Mutating a nanobody against PhaE

The target is the bacterial poly(3-hydroxyalkanoate) polymerase subunit PhaE.

Target sequence: MGFWDNVNDELKKAVEEGWSAVKENAKIGKLRLRTHTLHKKAEKHFAEIGGIVYESSRVPWENPLSRTEVQKLIEEIRKIEAETDALEKEIAALKQKEKPGTGK

Starting nanobody sequence: QVQLVESGGGLVQAGGSLRLSCAASGRTSGIVIYAWFRQAPGKEREFVAAVYDNGITDYADSVKGRFTISRDNAKNTVFLQMNSLKPEDTAVYYCAAREVYRRGYGYSGNFYWGQGTQVTVSS

Structure prediction before any mutation:
């Protein structure tokens, strides 16, 4: 088996590895965009909770945590947190696959 | 735009029970909390109990374990069950409704009050 056959095999391997890395980076990019979108949605929910709590602070006996609107916003944030945690785990797993031989 | 009418007050001996009712009418969709307050002669009006739109309740320390607030959403009626009554519970009891609405970038609130019902607890 000649030198040229070995060179051709190495070139094919390098192209396949480069294409796989491009596909994994694109997938990570999509997951990061989704995470960013979810973080922006959570920021809006936090701001709305803040407005409610600010108004509620004028009423000494009121607990804004007991109001339905605040509980619904907190539940939406919890759902976002769970999804973003799952997305970050998926990104971490894809990064482990993308870096073969980095175990050292 | 919300009217509140209390009933069920009266004279009762210490240790007895009373049940107050508050009928709400008008535009009640913005009401997030119904509450009871009381005012004894010579004292300021004080918080007694609240019920939130999800059914969560809160009580002043002086009535915890003796009083129970509840609501019937179908009839727009709020109740205060008062057990183990003491002479110091003697007061005019007021029903209140708290409205909250969006205004500009934030929120604003209003209160609606009933005319009150007398509760007198004798020794």
């Amino acid at each position: 088996m000649g030198f040229w056959d070995n060179v051709n095999d190495e070139l094919k391997k390098a192209v396949e590895e480069g294409w796989s890395a491009v596909k994994e980076n694109a997938k990570i990019g999509k997951l990061r965009l989704r995470t960013h979108t979810l973080h922006k949605k959570a920021e809006k929910h936090f701001a709305e909770i803040g407005g409610i709590v600010y108004e509620s602070s004028r009423v000494p006996w009121e607990n804004p945590l007991s109001r339905t609107e605040v509980q619904k916003l907190i539940e939406e944030i919890r759902k976002i947190e769970a999804e973003t945690d799952a997305l970050e785990k998926e990104i971490a797993a894809l990064k482990q696959k993308e870096k073969p031989g980095t175990g050292k | 735009q919300v009217q509140l009418v209390e009933s069920g007050g009266g004279l009762v001996q210490a240790g007895g029970s009373l049940r107050l009712s508050c009928a709400a009418s008008g535009r009640t969709s913005g009401i997030v909390i119904y509450a009871w307050f009381r005012q004894a002669p010579g004292k300021e009006r004080e918080f007694v109990a609240a019920v939130y739109d999800n059914g969560i309740t809160d009580y002043a320390d002086s009535v915890k374990g003796r009083f129970t607030i509840s609501r019937d959403n179908a009839k727009n009626t709020v109740f205060l069950q008062m057990n183990s009554l003491k002479p110091e519970d003697t007061a005019v009891y007021y029903c209140a409704a708290r409205e909250v609405y969006r205004r500009g970038y934030g929120y604003s609130g209003n209160f609606y009050w009933g005319q009150g019902t007398q509760v007198t607890v004798s020794s």

All structures and binding outcomes here are computational predictions, and none has been measured.

Step 1 makes the mutation D58→E in the nanobody's CDR2 (numbering is sequential along each chain). D58 only grazes target W61. The mutant ranks worse than the starting design, which remains the current lead. The model cannot place it reliably on the target, and so faint an original contact does not explain why one extra methylene group matters.

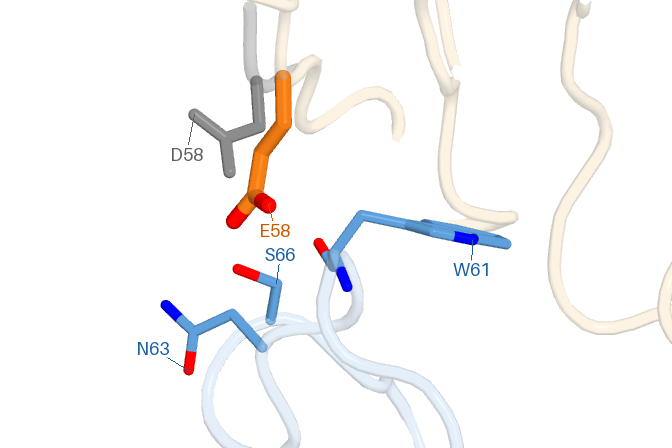
D58→E near target W61, N63 and S66, with the old side chain in gray, the new one in orange and target residues in blue. Throughout, dashed lines are the polar contacts of just the one model drawn; the discussion ignores those that don't recur across predictions.

Step 2 is D53→P, also in CDR2. D53 hydrogen-bonds to both the backbone and the side chain of target T68. The mutation is computed to be highly unfavorable, and no dependable binding geometry emerges. Proline has no polar side chain to make those bonds, and its ring may also distort the loop.

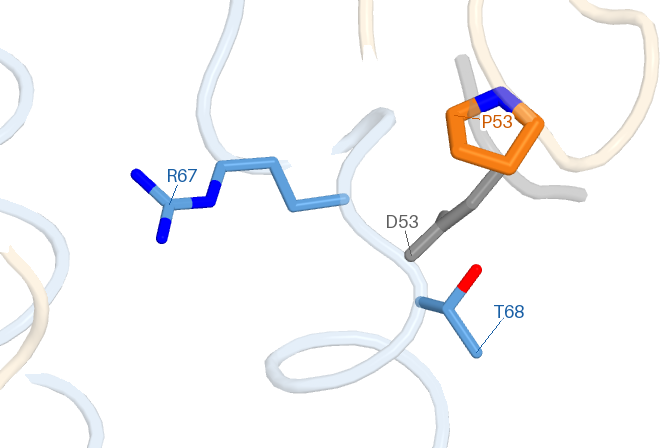
D53→P beside target R67 and T68.

Step 3 moves to CDR3 with G109→T. The glycine's backbone forms a hydrogen bond with target E55. The modelled interaction gets much weaker, leaving the threonine's contacts uncertain. Glycine takes little room and allows unusual backbone angles, so a branched side chain may keep the loop from approaching E55.

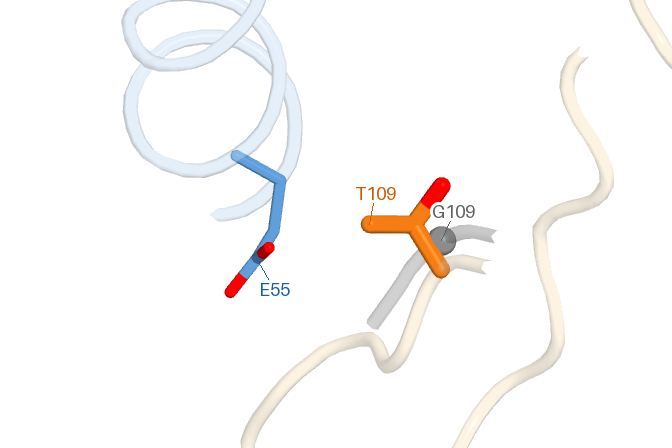
G109→T with target E55.

Step 4 is Y52→S in CDR2. The tyrosine hydrogen-bonds to the backbone of target N63 and lies against target S66 and R67. By the model, the mutant is far less likely to bind, and its position is unresolved. Serine keeps a hydroxyl but is probably too short to reach the same partner or replace the ring's packing.

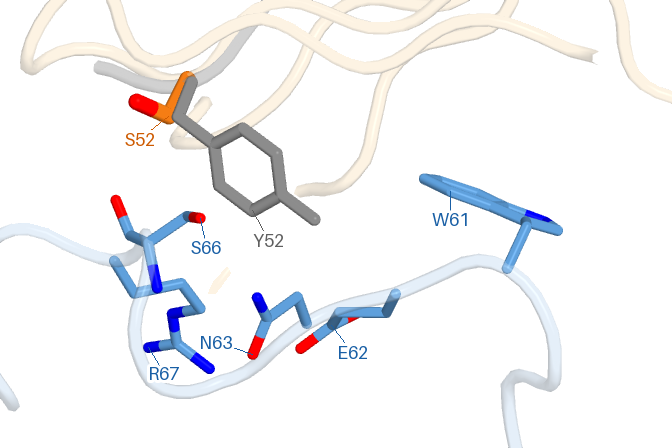
Y52→S laid onto the earlier design's pose, near target N63, S66 and R67.

Step 5 introduces Y107→K in CDR3. Y107 hydrogen-bonds to target E48 and rests on a helical patch formed by target G51, I52 and E55. The mutation is predicted to destabilize the complex, and the lysine cannot be placed with confidence. A positive charge looks suitable among glutamates, but a thin, flexible chain may cover the patch less well than a ring.

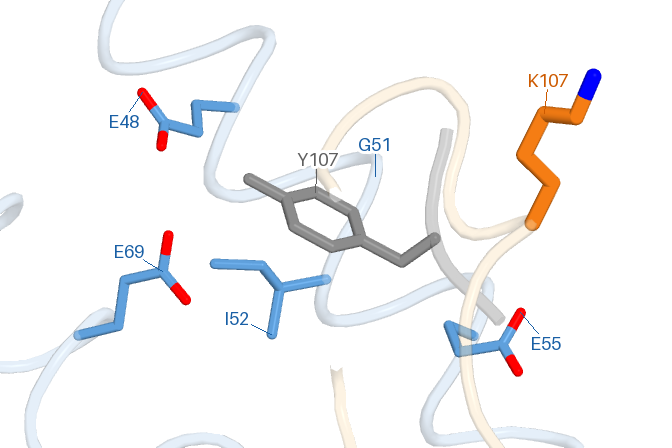
Y107→K among target E48, G51, I52, E55 and E69.

Step 6, Y52→K, again replaces the tyrosine that meets target N63, S66 and R67. The mutant ranks far worse than the current lead and yields no trustworthy contacts. With both a short polar residue and a long charged one faring badly, the likely requirement is tyrosine's shape, a rigid ring holding a hydroxyl at its tip.

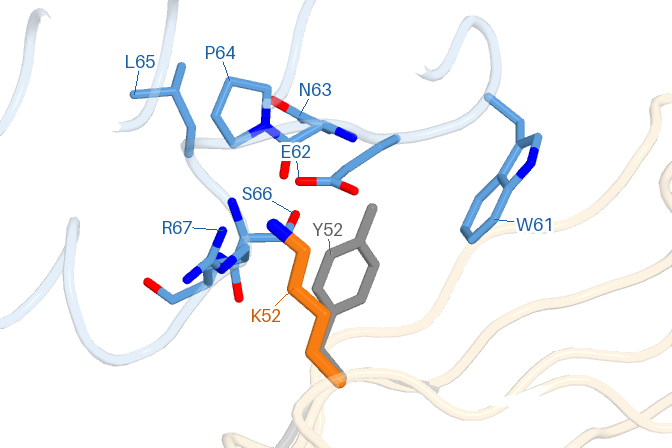
Y52→K superimposed on the earlier design's pose, along target W61 through R67.

Step 7 is R102→L in CDR3, where the arginine makes only marginal contact with target E48. The change is computed to be strongly unfavorable, and the arrangement of the complex becomes uncertain. The original contact alone cannot account for this. One possibility is that the positive charge attracts this acidic part of the target even without close contact.

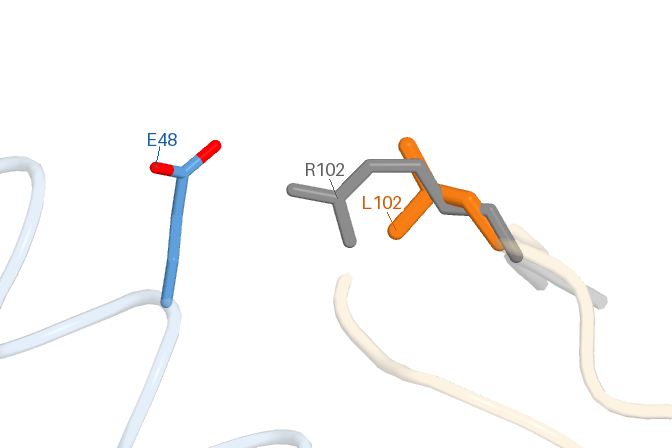
R102→L next to target E48.

Step 8 makes N54→L in CDR2. N54 hydrogen-bonds to target Q71 and the backbone of target S66, while its own backbone bonds to target T68. The modelled interaction becomes much weaker, with no convincing placement of the nanobody. Leucine is close to asparagine in size, but its hydrocarbon side chain is probably a poor match for these polar partners.

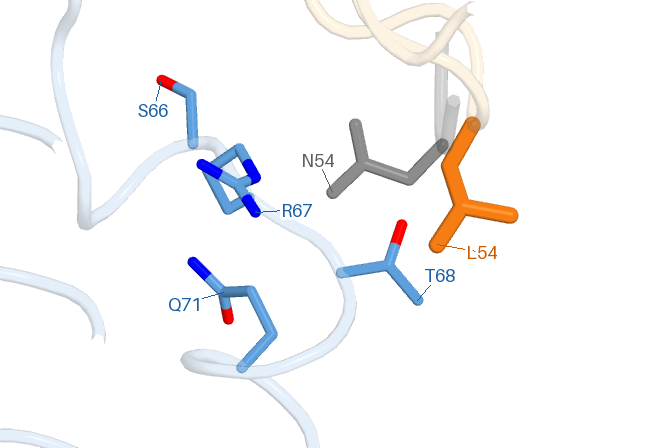
N54→L with target S66, R67, T68 and Q71.

Step 9 is G109→R, at the glycine whose backbone bonds to target E55. The model finds this mutant much less likely to bind and gives no reliable view of its contacts. Arginine could in principle pair with the glutamate, but any such attraction seems outweighed by the cost of fitting a side chain here.

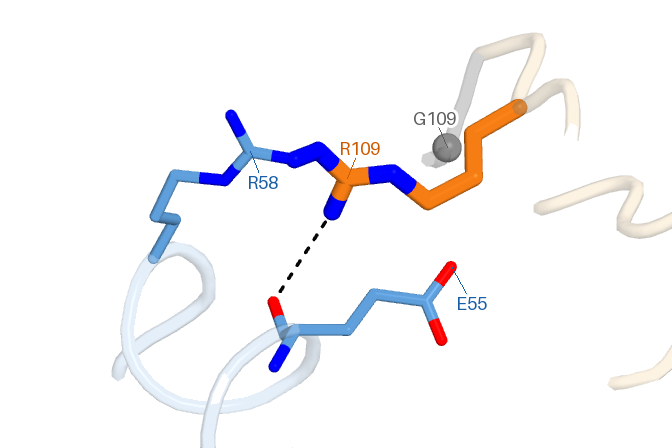
G109→R near target E55 and R58.

Step 10, Y107→V, replaces the tyrosine that bonds to target E48 and covers target G51, I52 and E55. It is predicted to destabilize the complex severely, and the binding geometry is left in doubt. Valine fares worse than lysine did, which suggests that reach matters and that hydrophobicity alone is not enough.

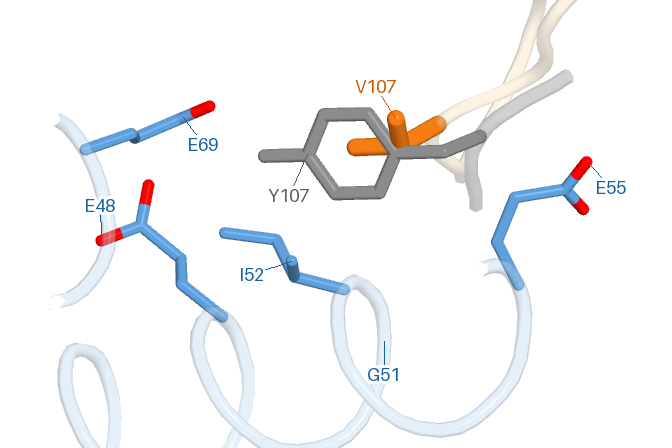
Y107→V with target E48, G51, I52, E55 and E69.

Step 11 is I56→N in CDR2, where the isoleucine leans against target S66. The mutation is computed to be favorable, and the mutant becomes the current lead. N56 keeps the packing and adds a hydrogen bond to S66, so the gain plausibly comes from giving a polar target residue a polar partner.

Other contacts shift too. Nanobody A35 now touches target W61, nanobody Y52 packs against target N63 in place of R67, and nanobody D53 meets R67. That target arginine also loses its contact with nanobody V100 and is no longer close to nanobody R98, which may relieve repulsion between like charges.

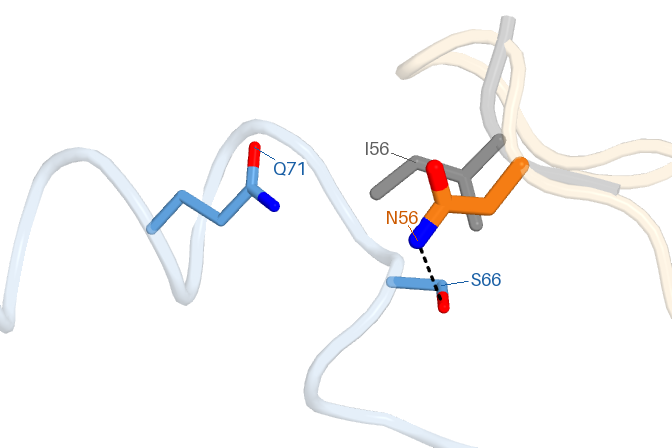
I56→N beside target S66 and Q71.

Step 12 adds Y107→R to the lead carrying N56. In this lead, Y107 still covers target G51, I52 and E55, but its hydrogen bond goes to target E69. The mutant ranks about the same, so the tyrosine stays. R107 lies against I52 and E55 and forms a salt bridge with E69, while nanobody V100 regains contact with target R67. The charge pair may offset the lost contact with G51.

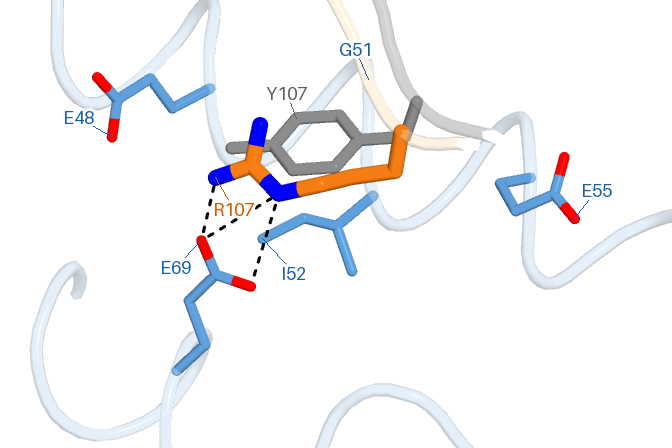
Y107→R amid target E48, G51, I52, E55 and E69.

Step 13 is N54→S. In the current lead, N54 hydrogen-bonds to the backbone of target S66 and sits against target S66 and Q71. The modelled interaction gets stronger, and S54 is carried forward with N56. Serine keeps the bond to S66, and the backbone bond to target T68 seen in the starting design returns, although nanobody D53 loses its contact with target R67. Set beside the leucine result, this suggests that a small polar residue lets the loop settle into better hydrogen-bonding geometry.

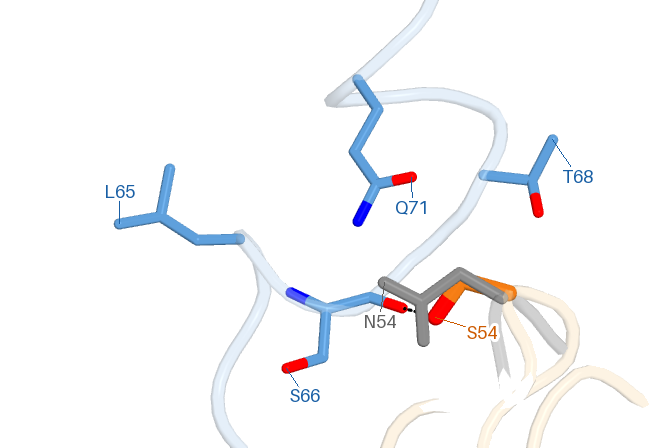
N54→S near target L65, S66, T68 and Q71.

Step 14 makes G109→M in the new lead, where the glycine backbone still bonds to target E55. The mutant ranks far worse and is dropped. Methionine touches E55, but the backbone hydrogen bond is gone, and nanobody R98 loses both its salt bridge with E55 and its packing against target V59. Together with threonine and arginine, this points to a site with little room for a side chain, where crowding can disturb other contacts.

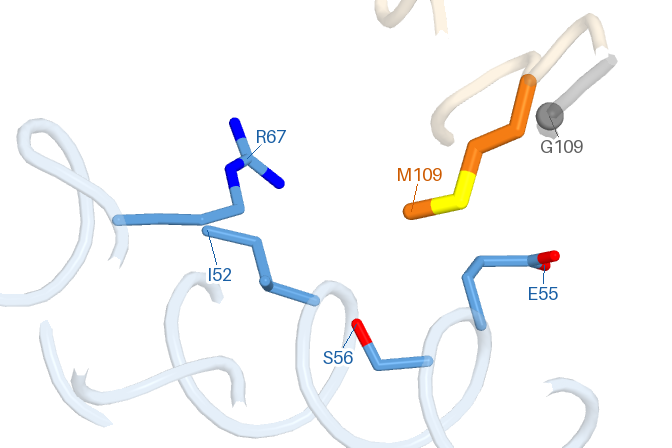
G109→M with target I52, E55, S56 and R67.

Step 15 is D53→W. The aspartate now nestles against target T68 as well as bonding to its backbone and side chain. By the model, binding becomes far less likely, so D53 stays. The tryptophan's contacts cannot be assigned reliably. Like proline, it lacks the carboxylate that appears to anchor the loop on T68, and its bulk may add to the problem.

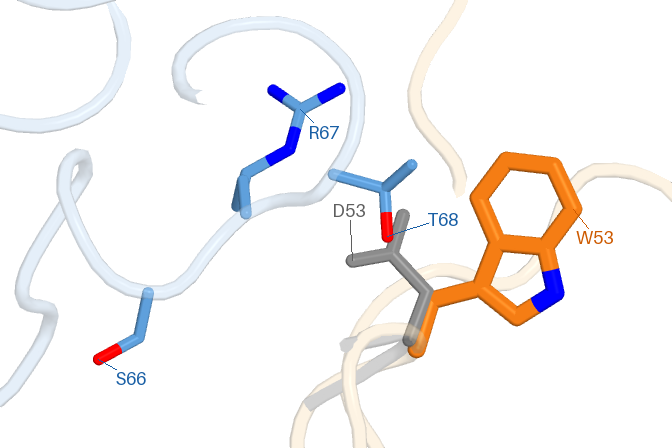
D53→W overlaid on the earlier design's pose, by target S66, R67 and T68.

Step 16 is R102→K. In the current lead, R102 forms a salt bridge with target E48. The mutation is computed to be roughly neutral and is not kept. Lysine makes the same salt bridge. Given the large penalty for leucine in the starting design, positive charge seems to matter more here than the group that carries it.

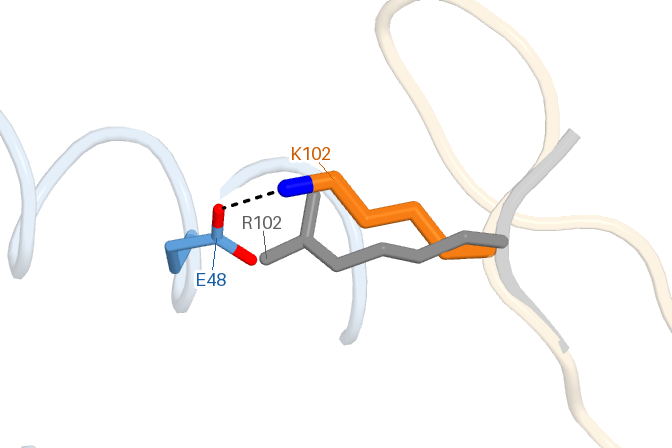
R102→K beside target E48.

Step 17, Y107→F, removes the hydroxyl from the tyrosine that bonds to target E69 and rests on target G51, I52 and E55. The modelled interaction is essentially unchanged, and the current lead stands. F107 covers the same patch without the hydrogen bond, and nanobody A35 loses contact with target W61. The hydroxyl thus looks dispensable. Tyrosine, phenylalanine and arginine all offer a large, flat group that lysine and valine lack, though the latter pair were tested in the starting design.

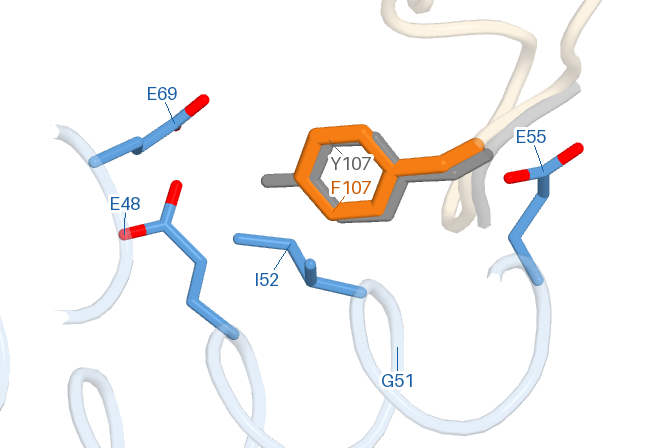
Y107→F with target E48, G51, I52, E55 and E69.

The best design overall is the lead from step 13, carrying I56→N and N54→S. It ranks far better than the starting design, and its interface is predicted with moderate confidence.

Final nanobody sequence: QVQLVESGGGLVQAGGSLRLSCAASGRTSGIVIYAWFRQAPGKEREFVAAVYDSGNTDYADSVKGRFTISRDNAKNTVFLQMNSLKPEDTAVYYCAAREVYRRGYGYSGNFYWGQGTQVTVSS

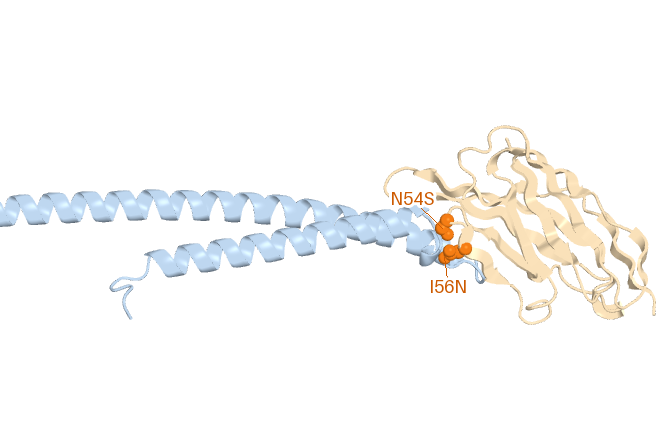
The whole final complex, with the target in pale blue, the nanobody in pale orange and the side chains changed by I56→N and N54→S as orange spheres.

Against this target, the predictions favor a polar CDR2 that hydrogen-bonds along the stretch from target N63 to T68. On the nanobody, that means tyrosine at 52, aspartate at 53, a small polar residue such as serine at 54, and a hydrogen-bonding residue such as asparagine at 56. Facing the target's acidic helix, they favor a positive charge at nanobody position 102, a large side chain with a flat face at 107, and glycine at 109.

The modelled interface also includes nanobody I33, A35, F37, F47, A50 and F111, which form a hydrophobic cradle for target W61, and nanobody R98, which pairs with target E55 and E62. These positions were not mutated, so their importance is inferred from contacts alone.

The predictions disfavor adding a side chain at nanobody position 109, removing the ring at 52 or the carboxylate at 53, and putting leucine at 54 or 102. They also argue against valine or lysine at 107 and glutamate at 58. A charge opposite to the target's is not enough by itself, since the side chain apparently must also fit the space available.